The target is a putative exported protein from Yersinia.

Target sequence, whose residues are written without a prefix: MAQPYAQEITRAQSLNLQKVGTVSAQVFGSPMDIEAEIKRRANASGAPYYLIIMMSDSVYPGIWYANALLYK

Starting antibody Fv, with heavy (H:) and light (L:) chains each numbered sequentially: VH: EVQLVESGGGLVQPGGSLRLSCAASGFTISKYAIHWVRQAPGKGLEWVARIRLKAGETRYADSVKGRFTISADTSKNTAYLQMNSLRAEDTAVYYCAKLIDVQEDDLNDVWGQGTLVTVSS VL: DIQMTQSPSSLSASVGDRVTITCRASQDLSNTYGDGLAWYQQKPGKAPKLLIYWVDILESGVPSRFSGSGSGTDFTLTISSLQPEDFATYYCQQVKKGPWTFGQGTKVEIK

A model of the two together, with the target as the first chain:
């Protein structure tokens, strides 16, 4: 019954929630590829919510890095 | 428990050499970048060098290029800073650290306690 | 290389004061999302301690009186009500790409 997937939230939504961890990811590809990988890692964490706080390919174009905070 | 411990500081004459060690515990240095950051007496922090074993990358501040070499021994979980052709302006407390940057997975920092290097006649 | 300039170099303040420290980068620190900037606190004889990363995210255990703001090249650390334990030197650092340079520091002293 409960949805197993973490839901992306905004910074404003996070103010009423408790931080429970972080996830990070690195992929080769596009911004959509790193967003998908962050969501996959957030799902695996078991946390119901995540907020992306960093997303960059500034070191090597086409190699994406991202961080997200996890909330409940 | 995550920890970095520097050793190897001391008094050395200008033109001399010294090797600093940075022993890590509670994490594996091959997974993260290790930095050296120095602080001259009464002065600010100056980034010195970075090694990222995962990618085989080293980087140096311009002030130390050609004189300092950062390296690591994964079997000892230890990073090193070989300092050659030392100058009086290299006098500082040297910290090793795991720092936040865009390429790093963990969103925290770990600093050693620092080791003092004094370059003086 | 990205140069980091802090202002002021030092300031004197009383317990309870609102303190603002600024940091300017010589190049844009923005990414597709988030800016590569961190703030550190250092007390005499101690190693620095991370306070804030990615401009405005507080490190675990950091009191909520600390906050960060800014984007691009201009950033601010604010202490809303200065406490006795906050008298220290504060550093910004760009963490977008190497070399991972620090600002020169801002010393916060008792008035």
């Amino acid at each position: 019954m409960a949805q197993p997937y973490a839901q992306e939230i905004t910074r404003a939504q996070s103010l009423n929630l408790q931080k429970v961890g972080t996830v990070s990811a690195q992929v080769f590809g596009s911004p959509m590829d790193i967003e998908a990988e962050i969501k996959r890692r957030a799902n695996a964490s078991g946390a119901p919510y995540y907020l992306i706080i960093m997303m960059s390919d500034s070191v090597y174009p086409g190699i994406w890095y991202a961080n997200a905070l996890l909330y409940k | 428990e995550v920890q970095l411990v520097e050793s190897g500081g001391g008094l050395v004459q200008p033109g001399g050499s010294l090797r600093l060690s940075c022993a890590a515990s509670g994490f594996t240095i091959s997974k993260y970048a290790i930095h050296w950051v120095r602080q001259a007496p009464g002065k600010g922090l100056e980034w010195v060098a970075r090694i990222r074993l995962k990618a085989g990358e080293t980087r140096y501040a311009d002030s130390v290029k050609g004189r300092f070499t950062i390296s690591a021994d994964t079997s000892k979980n230890t990073a090193y800073l070989q300092m050659n052709s030392l100058r009086a302006e290299d006098t500082a407390v040297y910290y090793c650290a795991k720092l936040i940057d865009v390429q790093e997975d963990d969103l925290n920092d770990v600093w050693g306690q620092g080791t003092l290097v004094t370059v003086s006649s | 290389d990205i140069q980091m300039t802090q202002s002021p170099s030092s300031l004197s303040a009383s317990v309870g004061d609102r303190v603002t420290i600024t940091c300017r980068a010589s190049q844009d620190l923005s990414n597709t999302y988030g800016d590569g900037l961190a703030w550190y606190q250092q007390k005499p004889g101690k190693a620095p301690k991370l306070l804030i990363y990615w401009v405005d995210i507080l490190e675990s255990g950091v009191p909520s009186r600390f906050s960060g703001s800014g984007s691009g090249t201009d950033f601010t650390l604010t202490i809303s009500s200065l406490q006795p334990e906050d008298f220290a030197t504060y550093y910004c650092q760009q963490v977008k790409k190497g070399p991972w340079t620090f600002g020169q520091g801002t010393k916060v002293e008792i008035k």

All structures and binding outcomes here are computed predictions, not measurements.

Q: Step 1 changes S to G at position L:30, a CDR-L1 residue with no lasting target contact. What happens?

A: A large predicted loss follows, and the complex cannot be modelled reliably. Contacts do not explain this, though glycine may loosen the loop. The starting sequence remains the working design.

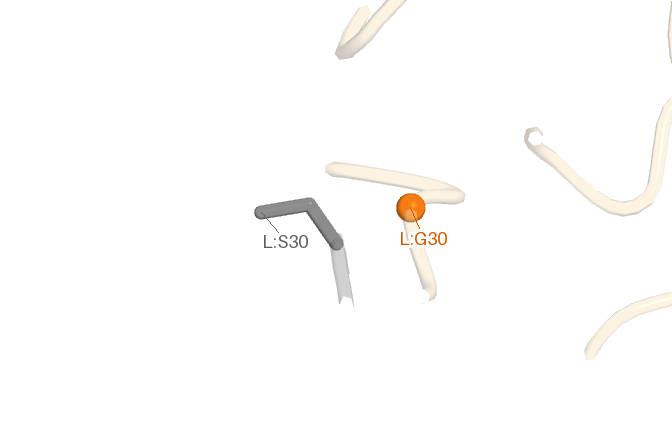
S to G at L:30 has no target residue near enough to draw; close-ups show old side chains gray, new ones orange and target residues blue. Dashes in these pictures mark polar contacts in a single prediction; the text goes by what most predictions agree on, which may be fewer bonds.

Q: In CDR-H2, H:E57 lies against target Y60 and hydrogen bonds to it. How does E to F at position H:57 fare?

A: The prediction is about level, so glutamate stays. Phenylalanine touches Y60 without the hydrogen bond, and H:D105 loses its packing against S24. Ring contact may offset these losses.

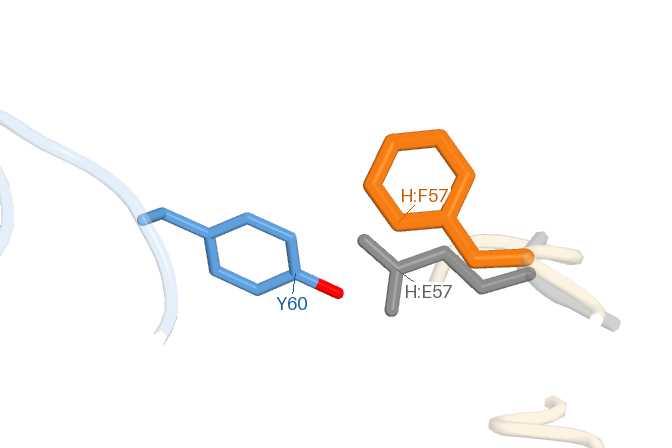
E to F at H:57, with target Y60.

Q: L:Y33 touches target I52, I53 and M55 and pairs its backbone with M55, while L:G34 grazes I53 and M54. What comes of Y to W at position L:33 with G to M at position L:34?

A: The pair is computed to be strongly unfavorable and is dropped. No trustworthy pose emerges. Added bulk may crowd the target strand, but either substitution could be responsible.

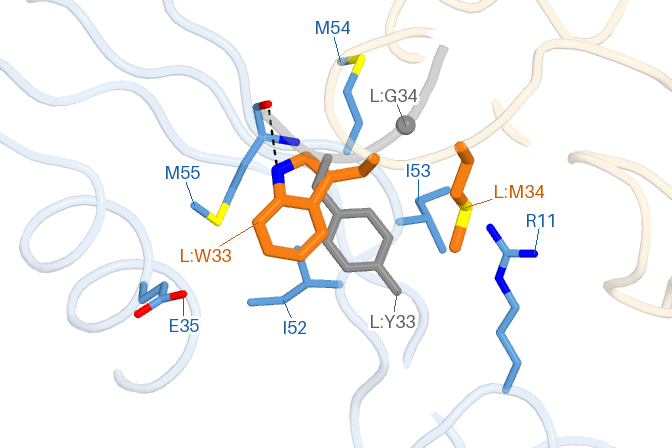
Y to W at L:33 and G to M at L:34, with target I52 through M55.

Q: H:Q103 in CDR-H3 rests against target V59 and Y65 and hydrogen bonds to Y65. What does Q to F at position H:103 do?

A: It brings a large predicted loss, with no dependable pose, so glutamine stays. The site probably suits a slim polar side chain, and a phenyl ring cannot supply that hydrogen bond.

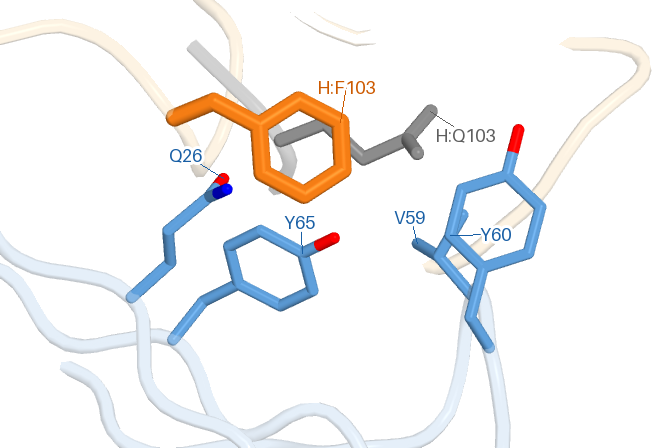
Q to F at H:103, with target V59, Y60 and Y65.

Q: L:Y33 lies along the target's M55 strand, while L:D35 has no lasting contact. What about Y to F at position L:33 with D to L at position L:35?

A: This is computed to be very unfavorable and is discarded. The binding pose is unresolved. Losing a polar group at either position might disturb CDR-L1, but the effects cannot be separated.

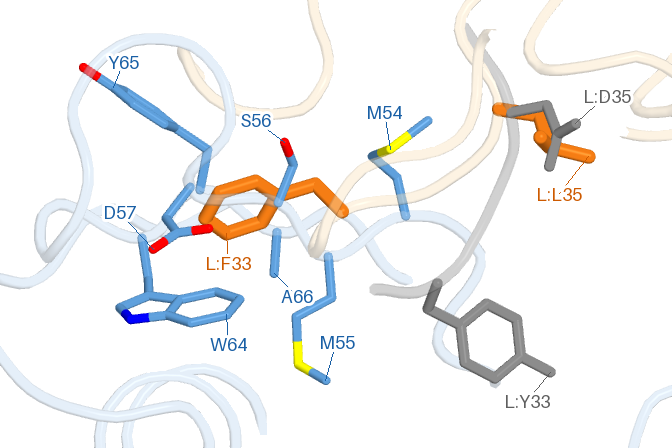
Y to F at L:33 and D to L at L:35, overlaid on the earlier pose near target M54, M55 and W64.

Q: H:V102 touches target M54 and Y65. L:T32 touches M55 and W64 and pairs its backbone with M55. How do V to I at position H:102 and T to Y at position L:32 fare?

A: They give a predicted gain and enter the working design. Isoleucine contacts S56 and Y65. Tyrosine keeps threonine's interactions and also reaches P31 in a target helix. Broader nonpolar contact may help, though this step credits neither substitution alone.

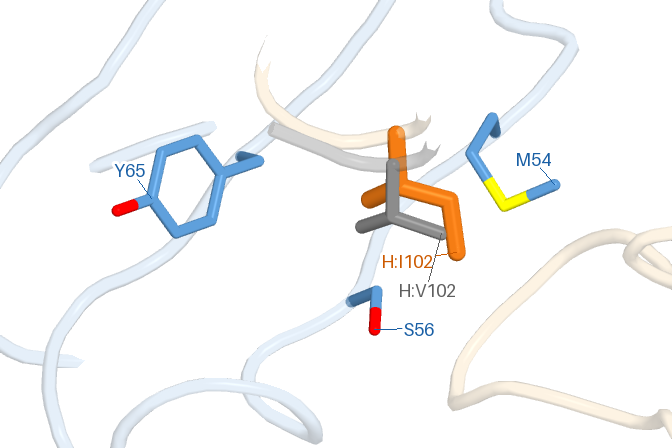
V to I at H:102, with target M54, S56 and Y65.

Q: L:G36 grazes target M54, and L:S60 in CDR-L2 has no lasting contact. What follows G to D at position L:36 with S to P at position L:60?

A: A predicted loss follows, and neither is kept. Aspartate only brushes M54, and proline only brushes K19. L:N31 gives up its contacts with S56 and S58 for a hydrogen bond to the M55 backbone, while L:Y33 gains a bond to E35 and H:I102 reaches V59. CDR-L1 may have shifted into a poorer fit.

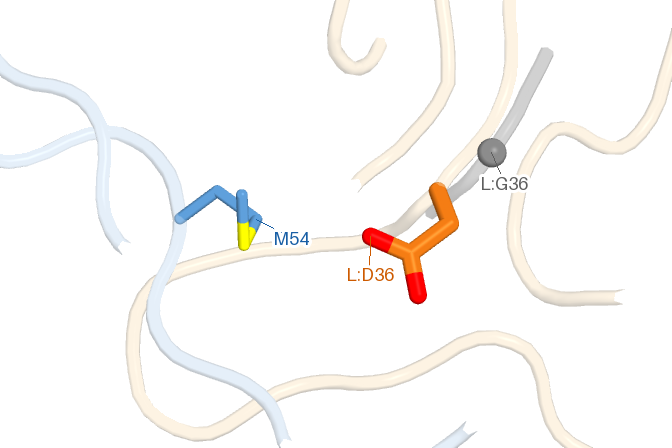
G to D at L:36, with target M54.

Q: L:Y33 still touches target I52, I53 and M55. What is the effect of Y to K at position L:33?

A: It is computed to be favorable and joins the working design. Lysine keeps the backbone pairing with M55, lies along I52, M54 and M55, and forms a salt bridge with E8. L:N31 loses its hydrogen bond to S58. Lysine probably fits because its carbon chain covers nonpolar surface while its charged tip reaches an acid.

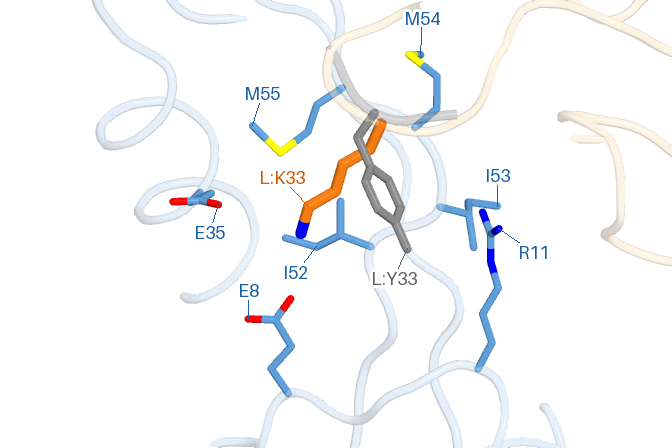
Y to K at L:33, with target E8, E35 and I52 through M55.

Q: L:G34 sits lightly against target I53 and M54. How does G to N at position L:34 turn out?

A: The result is a predicted loss, so glycine stays. Asparagine does add a hydrogen bond to the I53 backbone, but the loop may need glycine's small size or backbone freedom more.

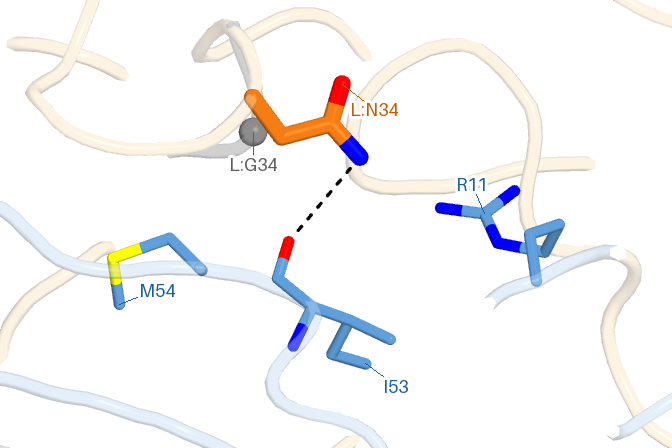
G to N at L:34, with target R11, I53 and M54.

Q: H:Q103 contacts target V59 and bonds to Y65, and L:G34 skims I53 and M54. What if Q to R at position H:103 accompanies G to N at position L:34?

A: The predicted loss is large, and both are dropped. Arginine touches V59 and Y65 without the hydrogen bond, and asparagine makes only glancing contact. H:D105 lets go of S24, and H:L107 of T22. Since asparagine alone cost less, arginine probably adds harm by displacing CDR-H3.

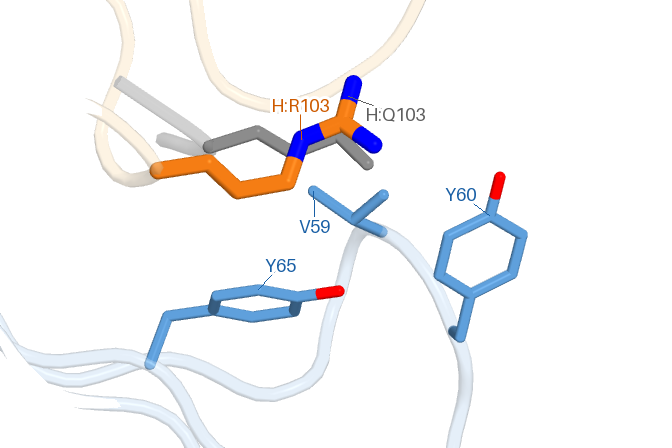
Q to R at H:103, with target V59, Y60 and Y65.

Q: L:N31 touches and hydrogen bonds to target S56, while L:V95 in CDR-L3 has no lasting contact. What results from N to M at position L:31 with V to I at position L:95?

A: Both enter the working design with a predicted gain. Methionine gives up the hydrogen bond but spans M54 and S56, and isoleucine makes no steady contact. Covering nonpolar M54 is a plausible reason, though an indirect effect of L:I95 is possible.

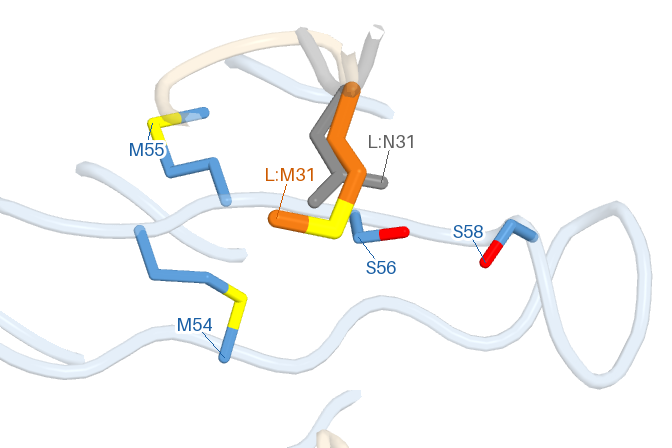
N to M at L:31, with target M54, M55, S56 and S58.

Q: H:L107 touches target T22 and N67, and L:K33 pairs with E8. How do L to F at position H:107 and K to M at position L:33 compare?

A: They are computed to be strongly unfavorable and are set aside. Phenylalanine additionally reaches L69. Methionine keeps the M55 backbone pairing but cannot form the salt bridge. H:I102 leaves S56, and H:D105 loses its backbone bond to S24. The missing charge, a crowded CDR-H3 or both could explain this.

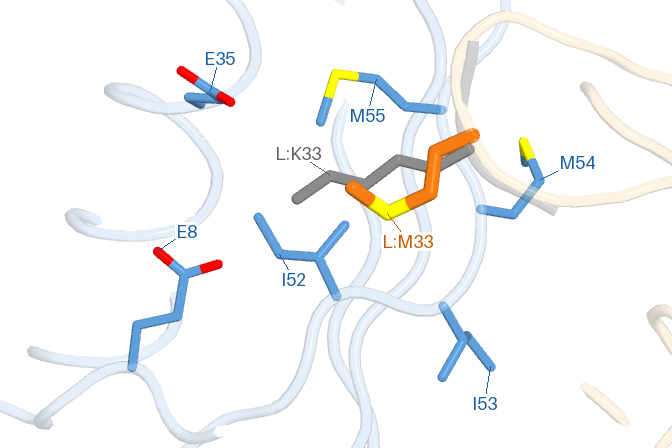
K to M at L:33, with target E8, E35 and I52 through M55.

Q: L:G34 grazes target I53. L:W54 in CDR-L2 covers I53 and M54 and hydrogen bonds to N67. What comes of G to K at position L:34 with W to S at position L:54?

A: A large predicted loss rules the pair out. Both new residues touch I53, and serine bonds to its backbone, but tryptophan's contacts with M54 and N67 vanish. Nearby contacts reshuffle, with L:I57 leaving L69 and H:D105 losing its bond to S24. Removing the broad ring and replacing glycine may both contribute.

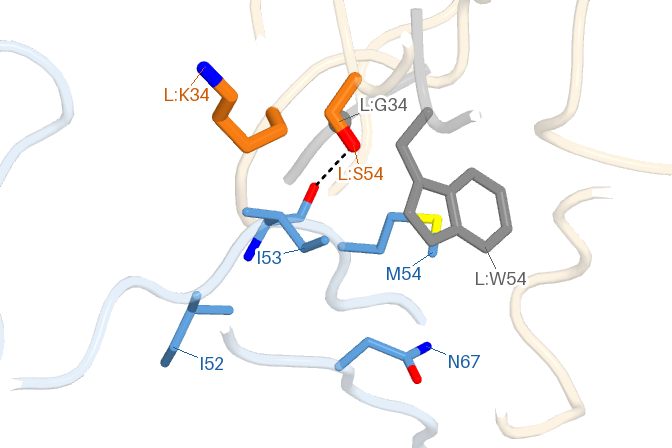
G to K at L:34 and W to S at L:54, with target I52, I53, M54 and N67.

Q: H:I102 now touches target M54, S56, V59 and Y65. What does I to V at position H:102 do?

A: The prediction hardly moves, and isoleucine stays. Valine reaches the same residues. This suggests that L:Y32 supplied the gain in step 6, although the surroundings have since changed.

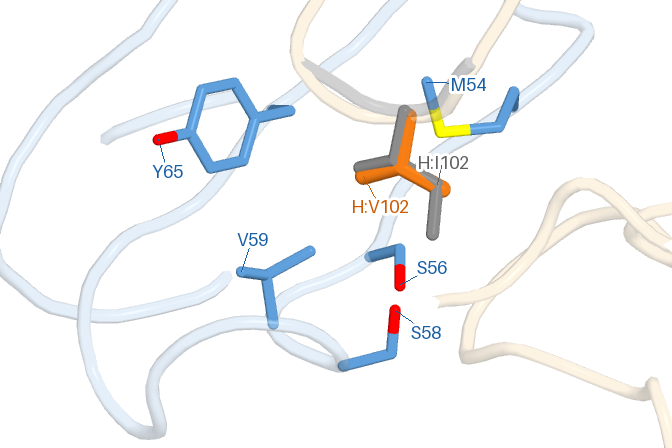
I to V at H:102, with target M54, S56, V59 and Y65.

Q: H:I102 and L:M31 both contact target M54 and S56. What about I to M at position H:102 with M to G at position L:31?

A: The combination is computed to be very unfavorable and is not kept. H:M102 lacks isoleucine's contacts with V59 and Y65, and glycine merely skims M55 and S56. L:K33 gains a salt bridge to E35, but thinner packing at either changed position probably outweighs it.

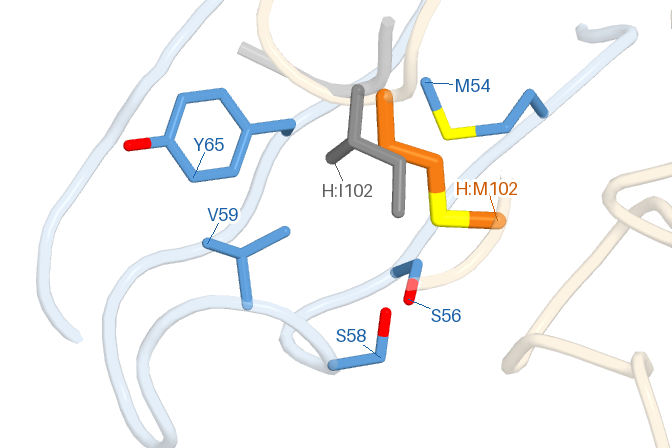
I to M at H:102, with target M54, S56, V59 and Y65.

Q: L:Y32 lies against target P31, M55 and W64. How does Y to R at position L:32 fare?

A: Predicted binding is essentially unchanged, so tyrosine stays. Arginine retains those contacts and the M55 backbone pairing, suggesting that reach matters more here than an aromatic ring.

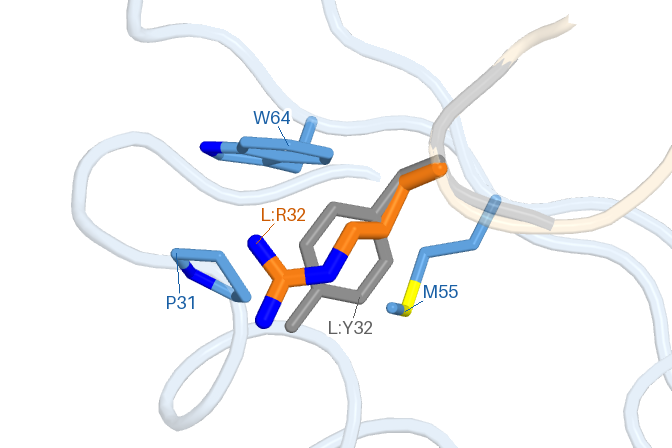
Y to R at L:32, with target P31, M55 and W64.

Q: H:I102 sits among target M54, S56, V59 and Y65. What follows I to S at position H:102?

A: There is a predicted loss, and isoleucine is retained. Serine makes no lasting contact, and neighboring H:Q103 loses its hydrogen bond to Y65. Serine is probably too small and polar to fill the site and steady the loop.

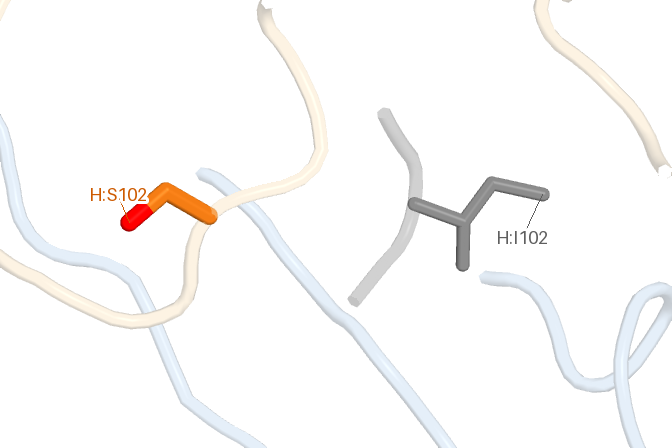
I to S at H:102, with the earlier binder overlaid on the new pose and no target residue near enough to draw.

The best design overall is the one reached in step 11, carrying H:I102, L:M31, L:Y32, L:K33 and L:I95. It shows a large predicted gain over the start, with a confidently modelled interface.

Final sequence: VH: EVQLVESGGGLVQPGGSLRLSCAASGFTISKYAIHWVRQAPGKGLEWVARIRLKAGETRYADSVKGRFTISADTSKNTAYLQMNSLRAEDTAVYYCAKLIDIQEDDLNDVWGQGTLVTVSS VL: DIQMTQSPSSLSASVGDRVTITCRASQDLSMYKGDGLAWYQQKPGKAPKLLIYWVDILESGVPSRFSGSGSGTDFTLTISSLQPEDFATYYCQQIKKGPWTFGQGTKVEIK

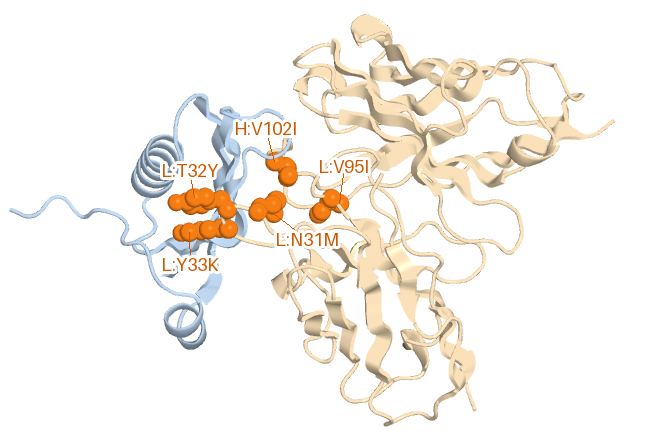
The final complex, with the target pale blue, the binder pale orange and side chains that differ from the start as orange spheres.

The predictions favor a binder that covers the target's I52 to S56 strand with nonpolar surface and pairs its backbone with M55. In CDR-L1, that means a long side chain at L:32 reaching P31 and W64, lysine at L:33 reaching E8, and probably methionine at L:31 over M54. In CDR-H3, they favor isoleucine or valine at H:102, and glutamine at H:103 for its bond to Y65.

The modelled interface also keeps L:W54 over I53 and M54, L:D56 paired with R11, H:D105 at S24 and H:L107 against T22 and N67, although none was tested alone. The contact with Y60 tolerates glutamate or phenylalanine at H:57.

The predictions argue against glycine at L:30, replacing glycine at L:34, serine at H:102, and bulky replacements at H:103. An added hydrogen bond or salt bridge is not expected to help if it comes at the cost of loop shape or packing.